A glutamate on a helix is the most distinctive residue of this site, met by both a tyrosine and a lysine of the starting nanobody. The target is a DsrH/TusB family sulfur metabolism protein from an unclassified Psychrosphaera, possibly just one domain of it.

Target sequence: MTTTNSLHILFTSDQWNNVKQLLSSGDKVVFTQDAVYRLPTIKPIDNISFFARELDCSARHIRENEHFEMINDLQWVEFCESANNILSW

Starting nanobody: QVQLVESGGGLVQAGGSLRLSCGASGTFFRILIIGWYRQASGKQRELVASISDTGSTLYADSVKGRFTISRDNAKNTVYLQMNSLKPEDTAVYYCKALVTIGRSAQLYWGQGTQVTVSS

Computed backbone of the complex, before any changes:
Amino acid sequence: MTTTNSLHILFTSDQWNNVKQLLSSGDKVVFTQDAVYRLPTIKPIDNISFFARELDCSARHIRENEHFEMINDLQWVEFCESANNILSW
Amino acid sequence: QVQLVESGGGLVQAGGSLRLSCGASGTFFRILIIGWYRQASGKQRELVASISDTGSTLYADSVKGRFTISRDNAKNTVYLQMNSLKPEDTAVYYCKALVTIGRSAQLYWGQGTQVTVSS
Repeated sequence: MTTTNSLHILFTSDQWNNVKQLLSSGDKVVFTQDAVYRLPTIKPIDNISFFARELDCSARHIRENEHFEMINDLQWVEFCESANNILSW
Repeated sequence: QVQLVESGGGLVQAGGSLRLSCGASGTFFRILIIGWYRQASGKQRELVASISDTGSTLYADSVKGRFTISRDNAKNTVYLQMNSLKPEDTAVYYCKALVTIGRSAQLYWGQGTQVTVSS
């Protein structure tokens, strides 16, 4: 994993348009809490990886689709511990 | 602003135990991940254990089965129970937290607490 890419953590659904404008190739976006409500309408962006916390999706009845990967709590911890540049929304 | 304060370090014989504590304080913050790193003299800082906001844990292979991380959300405190200590566990142990304040996610480090395991 390169240390030059940013991890963007979204907590609310209303910030996606702002985050979208700031993404660079190789960035990762993790949708958490109410932000997961954005996932049914999300469209792929080249060289950007989309993730969602499984627990938040389950609690809000958000189904998987091909545009993002659900991550469990262990993966969540690993994402946060390995990131050198983190932005929250 | 968030401040992390470690305690519980000291000198212990091999095979012994110590319990480290890390208290977090500040205004309007939420801890997403909190845990422990250690740095032996002349070496790079390494992850020891961390615990997420939902209670999931991650341990370094070298401490699995010997160390246990836990948290007390009411006190904003994380604990590291270190059993069956070995001389190679000697290090400064640092508390680290990923914390949100408003829209910012920031990493905070404590000042460190020395653990010395004599053979």

Every structure here, and every gain, loss or tie, is a computed estimate rather than a measurement. Numbering runs sequentially along each chain, without an antibody scheme, and swaps are always in the nanobody.

That glutamate, target Glu81, hydrogen-bonds with binder Tyr37 and forms a salt bridge with binder Lys96. CDR2 lies along the same helix, while CDR1 and CDR3 flank target Phe11 on a loop. The starting nanobody is the first working design.

## Variant 1

Q: In CDR3, Thr100 packs on target Phe11, and the backbone of Arg103 hydrogen-bonds to target Ser88. Are glutamine in place of Thr100 and tryptophan in place of Arg103 likely to hurt the interaction?

A: No, they are predicted to help greatly, and this becomes the working design. Gln100 keeps the packing and adds a hydrogen bond to target Gln33. Trp103 lies against target Phe11 and Thr12, its backbone bonding to Gln15 as well as Ser88. Either the added polar contacts or the broader packing could explain the gain.

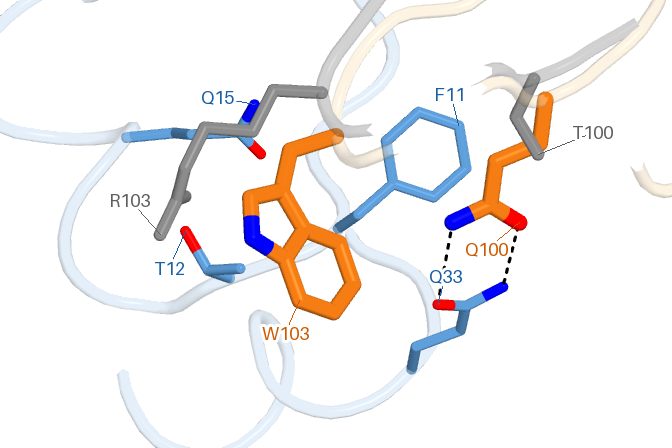
Gln100 and Trp103 near target Phe11, Thr12, Gln15 and Gln33, with the old binder overlaid (old side chains gray, new orange, target blue). In every panel, a dashed line is a polar contact in that particular model; only those that persist from model to model count as bonds in the text.

## Variant 2

Q: Ile33 in CDR1 rests on target Trp76, Val77, Cys80 and Glu81. Thr54 hydrogen-bonds to target Asp73, Leu58 covers Val77 and Glu78, and Leu98 covers Cys80 and Ile86. Is affinity gained or lost with phenylalanine in place of Ile33, glycine in place of Thr54, phenylalanine in place of Leu58 and asparagine in place of Leu98?

A: Predicted affinity drops sharply, and no reliable pose emerges. The rings may crowd the helix while glycine and asparagine give up useful contacts, but these effects cannot be separated.

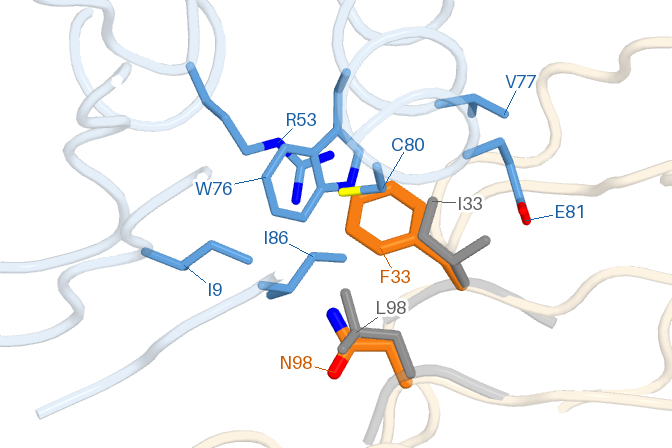
Phe33 and Asn98 overlaid on the earlier pose, near target Trp76, Cys80 and Ile86.

## Variant 3

Q: In CDR2, Ser52 grazes target Asp73, Trp76 and Val77, while Gly55 has no lasting contact. With tyrosine in place of Ser52 and arginine in place of Gly55, do we lose affinity?

A: Yes, computed affinity falls steeply, and the binder's placement becomes uncertain. Position 52 may lack room for a ring, or the loop may need glycine's flexibility.

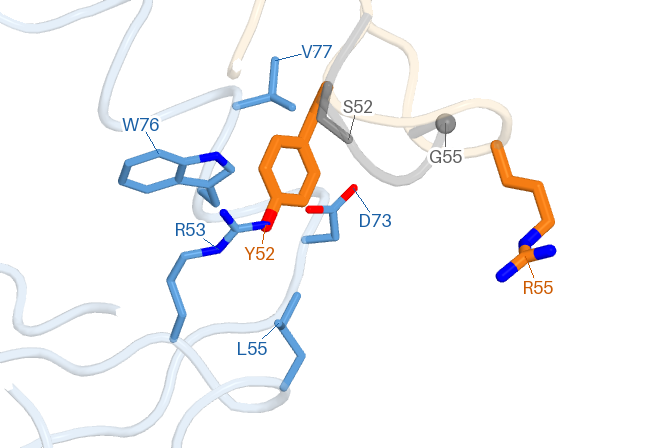
Tyr52 and Arg55 overlaid on the earlier pose, near target Arg53, Asp73 and Trp76.

## Variant 4

Q: Ser50 in CDR2 hydrogen-bonds to target Glu81, Ser56 touches Asp73, Leu98 covers Cys80 and Ile86, and Trp103 covers Phe11 and Thr12. Would methionine in place of Ser50, arginine in place of Ser56, valine in place of Leu98 and glutamine in place of Trp103 hurt?

A: Yes, they are expected to hurt badly. Met50 trades the Glu81 bond for packing on target Val77, Arg56 forms no salt bridge with Asp73, and the shorter Val98 hardly reaches Cys80. Gln103 adds a bond to target Gln15 but leaves Phe11. Several losses probably add up.

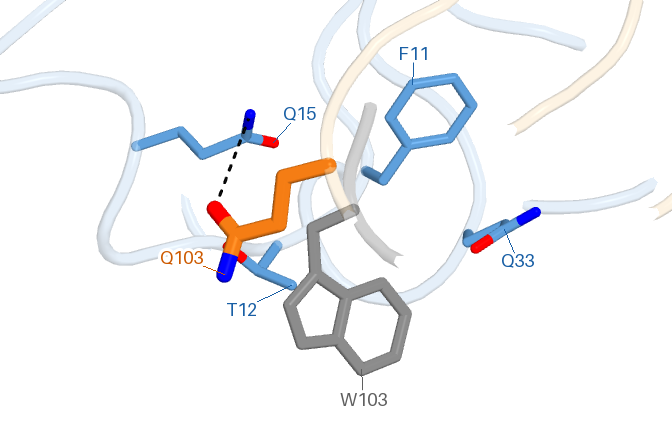
Glutamine in place of Trp103, near target Phe11, Thr12 and Gln15.

## Variant 5

Q: Ser52 brushes the target helix, and Ser104 in CDR3 brushes target Phe11 and Ser88. Does affinity rise or fall with arginine in place of Ser52 and glycine in place of Ser104?

A: It is predicted to fall a long way, with no dependable pose. This is a second setback involving a large residue at 52, which suggests crowding, though the glycine is not tested separately.

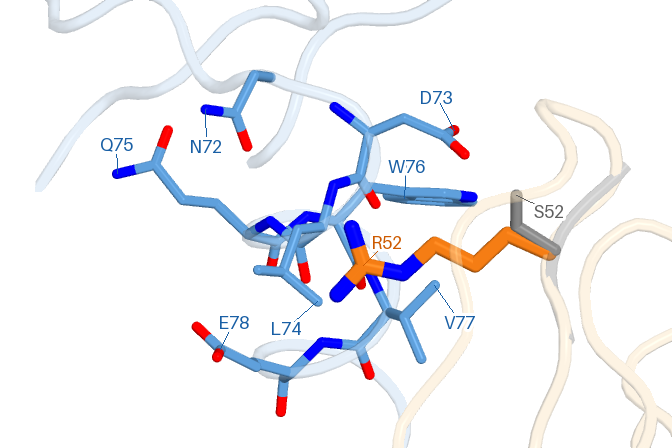
Arg52 overlaid on the earlier pose, near target Asp73, Trp76 and Val77.

## Variant 6

Q: Ile33 and Ser56 rest on the target helix, while Gln100 and Ala105 touch target Phe11. Do we lose affinity with tryptophan in place of Ile33, tyrosine in place of Ser56, valine in place of Gln100 and glutamine in place of Ala105?

A: Yes, modelled affinity drops heavily, and the pose is unresolved. Three positions grow at close contacts, which may prevent seating, and valine's side chain cannot hydrogen-bond to target Gln33.

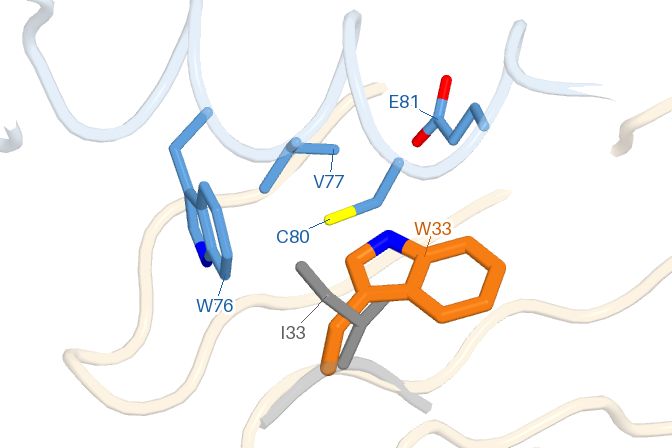
Tryptophan in place of Ile33, near target Trp76, Val77, Cys80 and Glu81.

## Variant 7

Q: Ser50 bonds to target Glu81, Leu58 covers Val77 and Glu78, Gln100 bonds to Gln33, and Ser104 skims Phe11 and Ser88. Is harm likely from lysine in place of Ser50, isoleucine in place of Leu58, arginine in place of Gln100 and methionine in place of Ser104?

A: Yes, the predicted harm is large, and no trustworthy pose is found. Lysine suits Glu81 in charge but may be too long for position 50. The other swaps could also contribute.

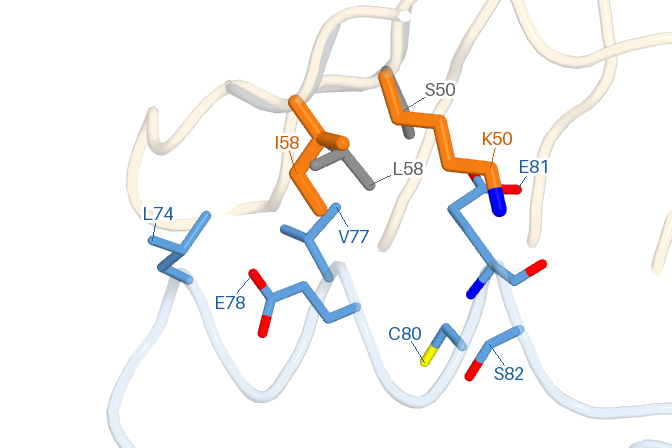
Lys50 and Ile58 overlaid on the earlier pose, near target Val77, Glu78 and Glu81.

## Variant 8

Q: Ser56 packs on target Asp73, and Ser104 lightly touches Phe11 and Ser88. Is affinity gained or lost with alanine in place of Ser56 and threonine in place of Ser104?

A: Predicted affinity rises, and this becomes the working design. Both positions keep essentially the same contacts, so these do not explain the gain.

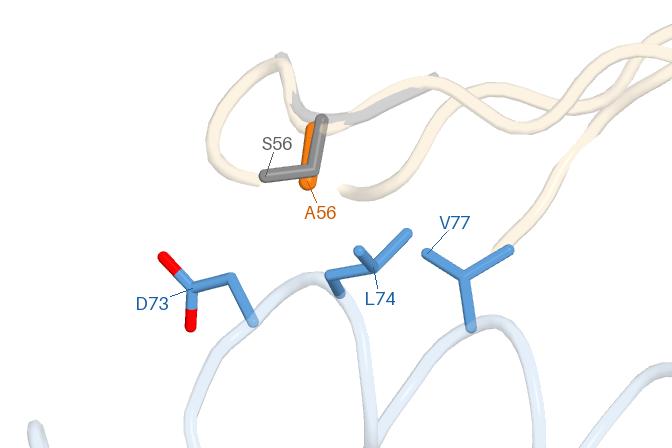
Alanine in place of Ser56, near target Asp73, Leu74 and Val77.

## Variant 9

Q: Ser50 bonds to target Glu81, Thr57 grazes Leu74, Leu58 covers Val77, Glu78 and Glu81, and Gln100 bonds to Gln33. Do we lose affinity with histidine in place of Ser50, leucine in place of Thr57, glutamate in place of Leu58 and methionine in place of Gln100?

A: Yes, expected affinity falls sharply, without a settled pose. Glu58 would bring negative charge beside two target glutamates, one plausible cause among several.

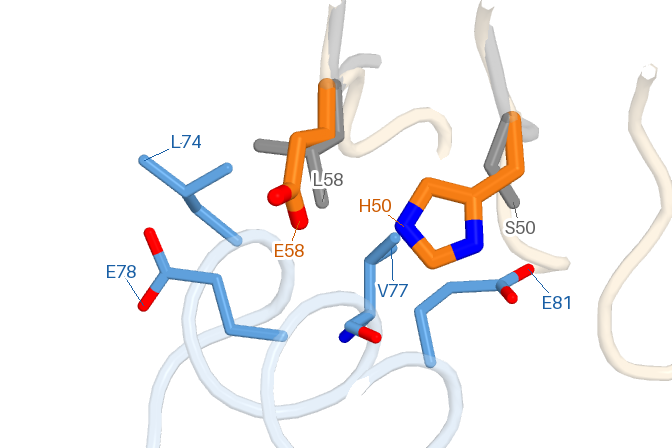
His50 and Glu58 overlaid on the earlier pose, near target Val77, Glu78 and Glu81.

## Variant 10

Q: Ser50 hydrogen-bonds to target Glu81, and Thr57 only skims Leu74. Are proline in place of Ser50 and valine in place of Thr57 likely to hurt?

A: No, the modelled interaction stays about the same, and the working design is unchanged. Pro50 loses the hydrogen bond but packs on target Val77 and Glu81, while Val57 remains peripheral. Compactness may matter more at 50 than the bond itself.

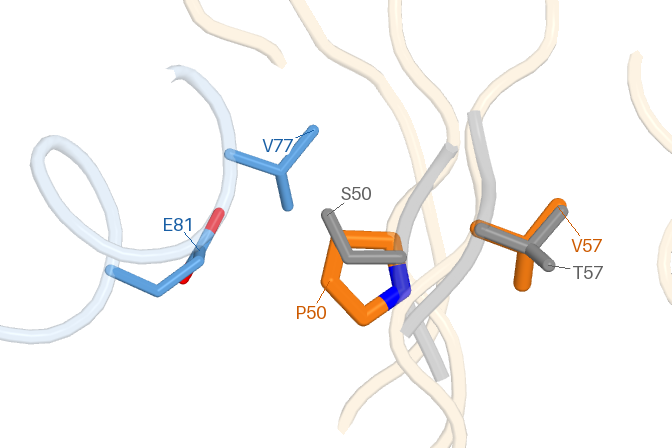
Pro50 and Val57, with target Val77 and Glu81.

## Variant 11

Q: Ser50 and Thr54 each pack on and hydrogen-bond to a target acid, Glu81 and Asp73 respectively. What happens to affinity with glutamine in place of Ser50 and serine in place of Thr54?

A: A large loss is predicted. Gln50 makes only glancing contact with target Val77 and Glu81. Ser54 keeps its bond but, lacking threonine's methyl group, loses the packing. Both probably loosen the fit.

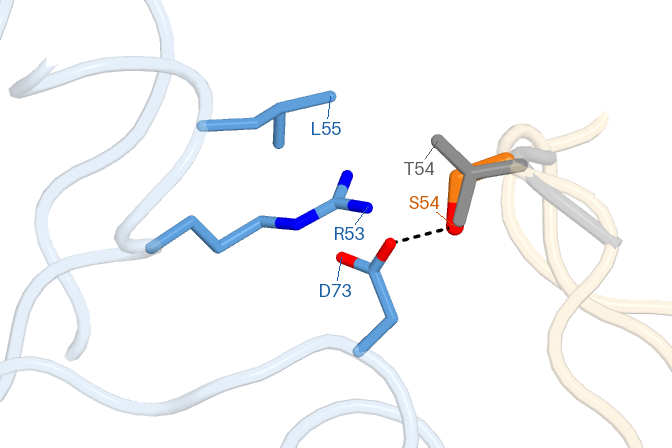
Serine in place of Thr54, near target Arg53, Leu55 and Asp73.

## Variant 12

Q: Ser50 bonds to target Glu81, and Thr57 brushes Leu74. With arginine in place of Ser50 and isoleucine in place of Thr57, do we lose affinity?

A: Yes, computed affinity falls steeply, even though Arg50 packs on target Val77 and forms a salt bridge with Glu81. Ile57 stays peripheral, and binder Leu58 loses contact with target Glu78. The arginine's bulk may disturb neighboring packing by more than its charge repays.

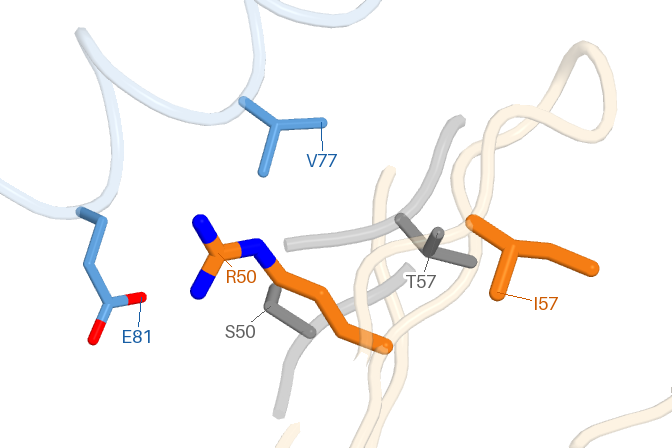
Arg50 and Ile57, with target Val77 and Glu81.

## Variant 13

Q: Ser50 bonds to target Glu81, and Trp103 lies on Phe11 and Thr12. Would histidine in place of Ser50 and leucine in place of Trp103 hurt?

A: Yes, severe harm is predicted, and no convincing pose appears. Every larger residue at 50 has accompanied a big loss, making histidine the likelier cause, although leucine may share the blame.

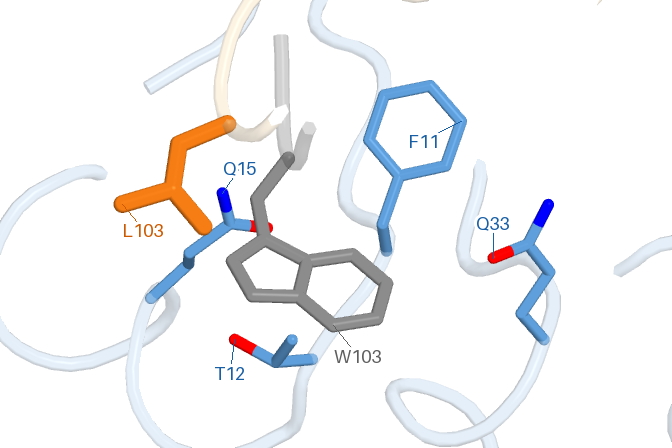
Leu103 overlaid on the earlier pose, near target Phe11, Thr12 and Gln15.

## Variant 14

Q: Ile33 packs on target Trp76, Val77 and Cys80, and Thr57 grazes Leu74. Phe29 in CDR1 and Leu107 in CDR3 make no consistent contact. Is affinity gained or lost with tyrosine in place of Phe29, valine in place of Ile33, isoleucine in place of Thr57 and valine in place of Leu107?

A: It is predicted to rise, and this becomes the working design. Val33 keeps target Trp76 and Cys80, while Tyr29, Ile57 and Val107 just brush Gln33, Leu74 and Ile86 respectively. Binder Tyr37 gains a hydrogen bond to the backbone of target Glu81. The smaller valine at 33 may let the binder settle closer, but no swap is isolated. Ile57's presence here also points to Arg50 as the trouble in variant 12.

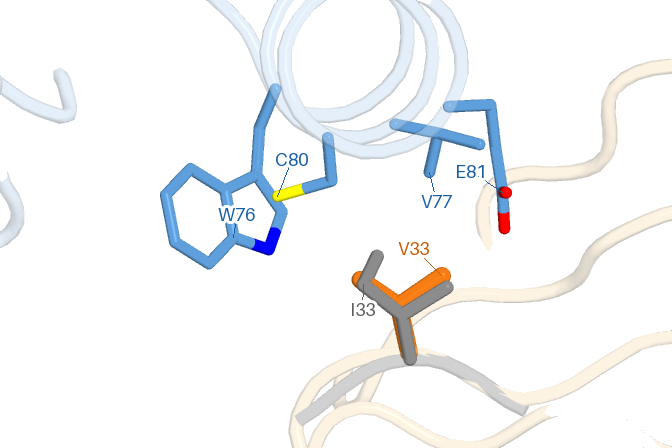
Valine in place of Ile33, near target Trp76, Val77, Cys80 and Glu81.

## Variant 15

Q: Trp103 covers target Phe11 and Thr12, and Thr104 now packs on Ser88 and Trp89. With glycine in place of both, do we lose affinity?

A: No, predicted affinity is roughly kept, and the working design stands. The packing largely disappears, but Gly103 retains the backbone bond to target Gln15. This stretch may rely mainly on its backbone, hinting that Gln100 mattered in variant 1.

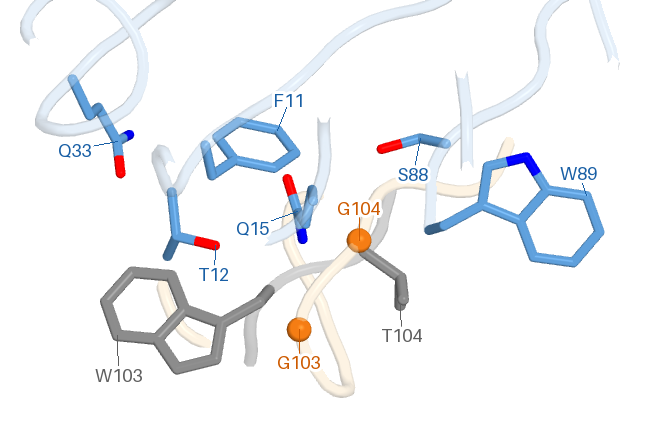
Gly103 and Gly104, near target Phe11, Gln15, Ser88 and Trp89.

## Variant 16

Q: Ala56 touches target Asp73, and Leu98 covers Cys80 and Ile86. Are valine in place of Ala56 and aspartate in place of Leu98 likely to hurt?

A: Yes, they are expected to hurt greatly. Val56 adds contact with target Leu74, but Asp98 gives up the nonpolar packing and sits close to target Glu81. That loss and the charge repulsion probably dominate.

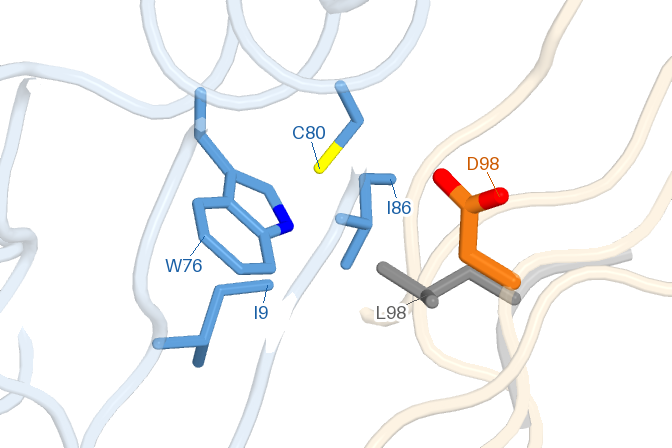
Aspartate in place of Leu98, near target Ile9, Trp76, Cys80 and Ile86.

## Variant 17

Q: Leu32 in CDR1 packs on target Phe11 and Trp76, Thr54 bonds to Asp73, Leu98 covers Cys80 and Ile86, and Trp103 covers Phe11 and Thr12. How does affinity respond to aspartate in place of Leu32, asparagine in place of Thr54, and isoleucine in place of both Leu98 and Trp103?

A: Modelled affinity falls. Asn54 and Ile98 preserve their contacts, but Asp32 scarcely reaches the two aromatic rings, and Ile103 leaves Phe11. Binder Arg30 also comes near the like-charged target Arg53. Replacing a greasy side chain with an acid at 32 is a plausible cause.

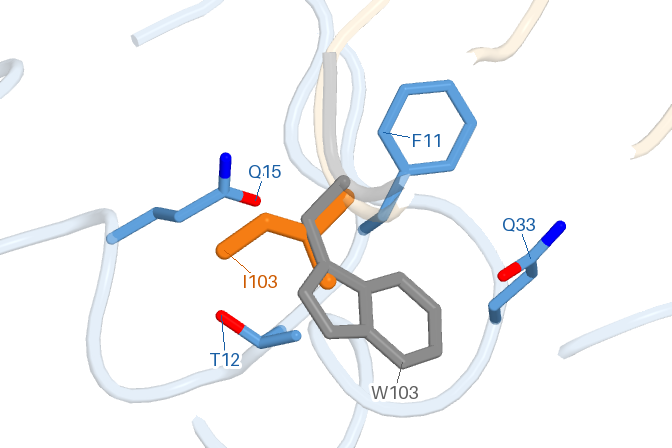
Isoleucine in place of Trp103, near target Phe11, Thr12 and Gln15.

## Variant 18

Q: Ser52 skims target Asp73, Trp76 and Val77, and binder Asp53 forms a salt bridge with target Arg53. Do we lose affinity with leucine in place of Ser52 and asparagine in place of Asp53?

A: Yes, predicted affinity drops sharply. Leu52 packs on all three helix residues, but binder Val33 loses target Trp76, and the neutral Asn53 holds no steady contact. Crowding and the lost salt bridge may both count.

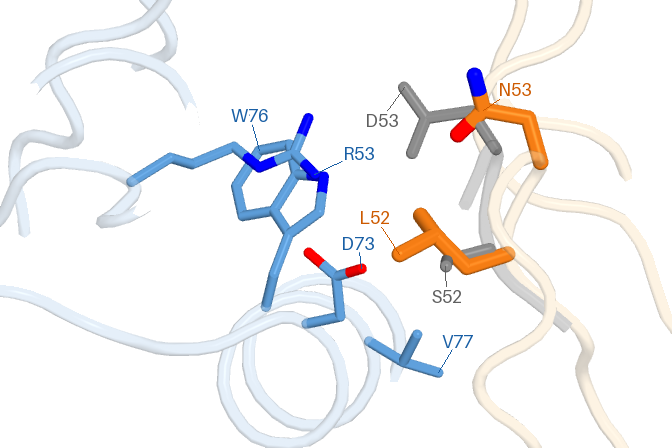
Leu52 and Asn53, near target Arg53, Asp73, Trp76 and Val77.

## What this target wants

The best design overall is variant 14, which also carries the swaps from variants 1 and 8. It is predicted to bind far better than the start, with a confidently modelled interface.

Final nanobody: QVQLVESGGGLVQAGGSLRLSCGASGTFYRILVIGWYRQASGKQRELVASISDTGAILYADSVKGRFTISRDNAKNTVYLQMNSLKPEDTAVYYCKALVQIGWTAQVYWGQGTQVTVSS

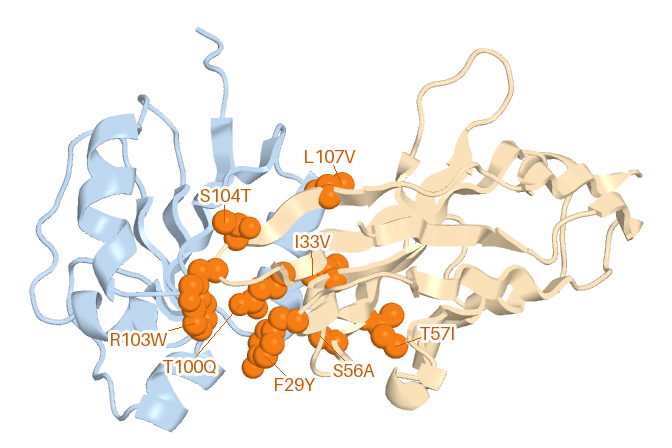
The whole final complex, with the target pale blue, the binder pale orange and side chains that differ from the start as orange spheres.

Most swaps came in groups, so these preferences are inferences. The predictions favor aliphatic side chains on the target's nonpolar surface: Leu32 against Phe11 and Trp76, a compact Val33 against Trp76 and Cys80, Leu58 along Leu74, Val77 and Glu78, and Leu98 against Cys80 and Ile86.

They also favor well-placed polar partners: Tyr37 and Lys96 for target Glu81, Asp53 for target Arg53, Thr54 for target Asp73, and Gln100 for target Gln33. Binder positions 50, 52 and 56 appear best kept small. Positions 103 and 104 tolerate glycine together, with the backbone bond to target Gln15 intact.

The predictions argue against aromatic rings at 33, bulky residues at 50 or 52 even when they add contacts, and acids at 32, 58 or 98, where the target offers nonpolar surface or negative charge of its own.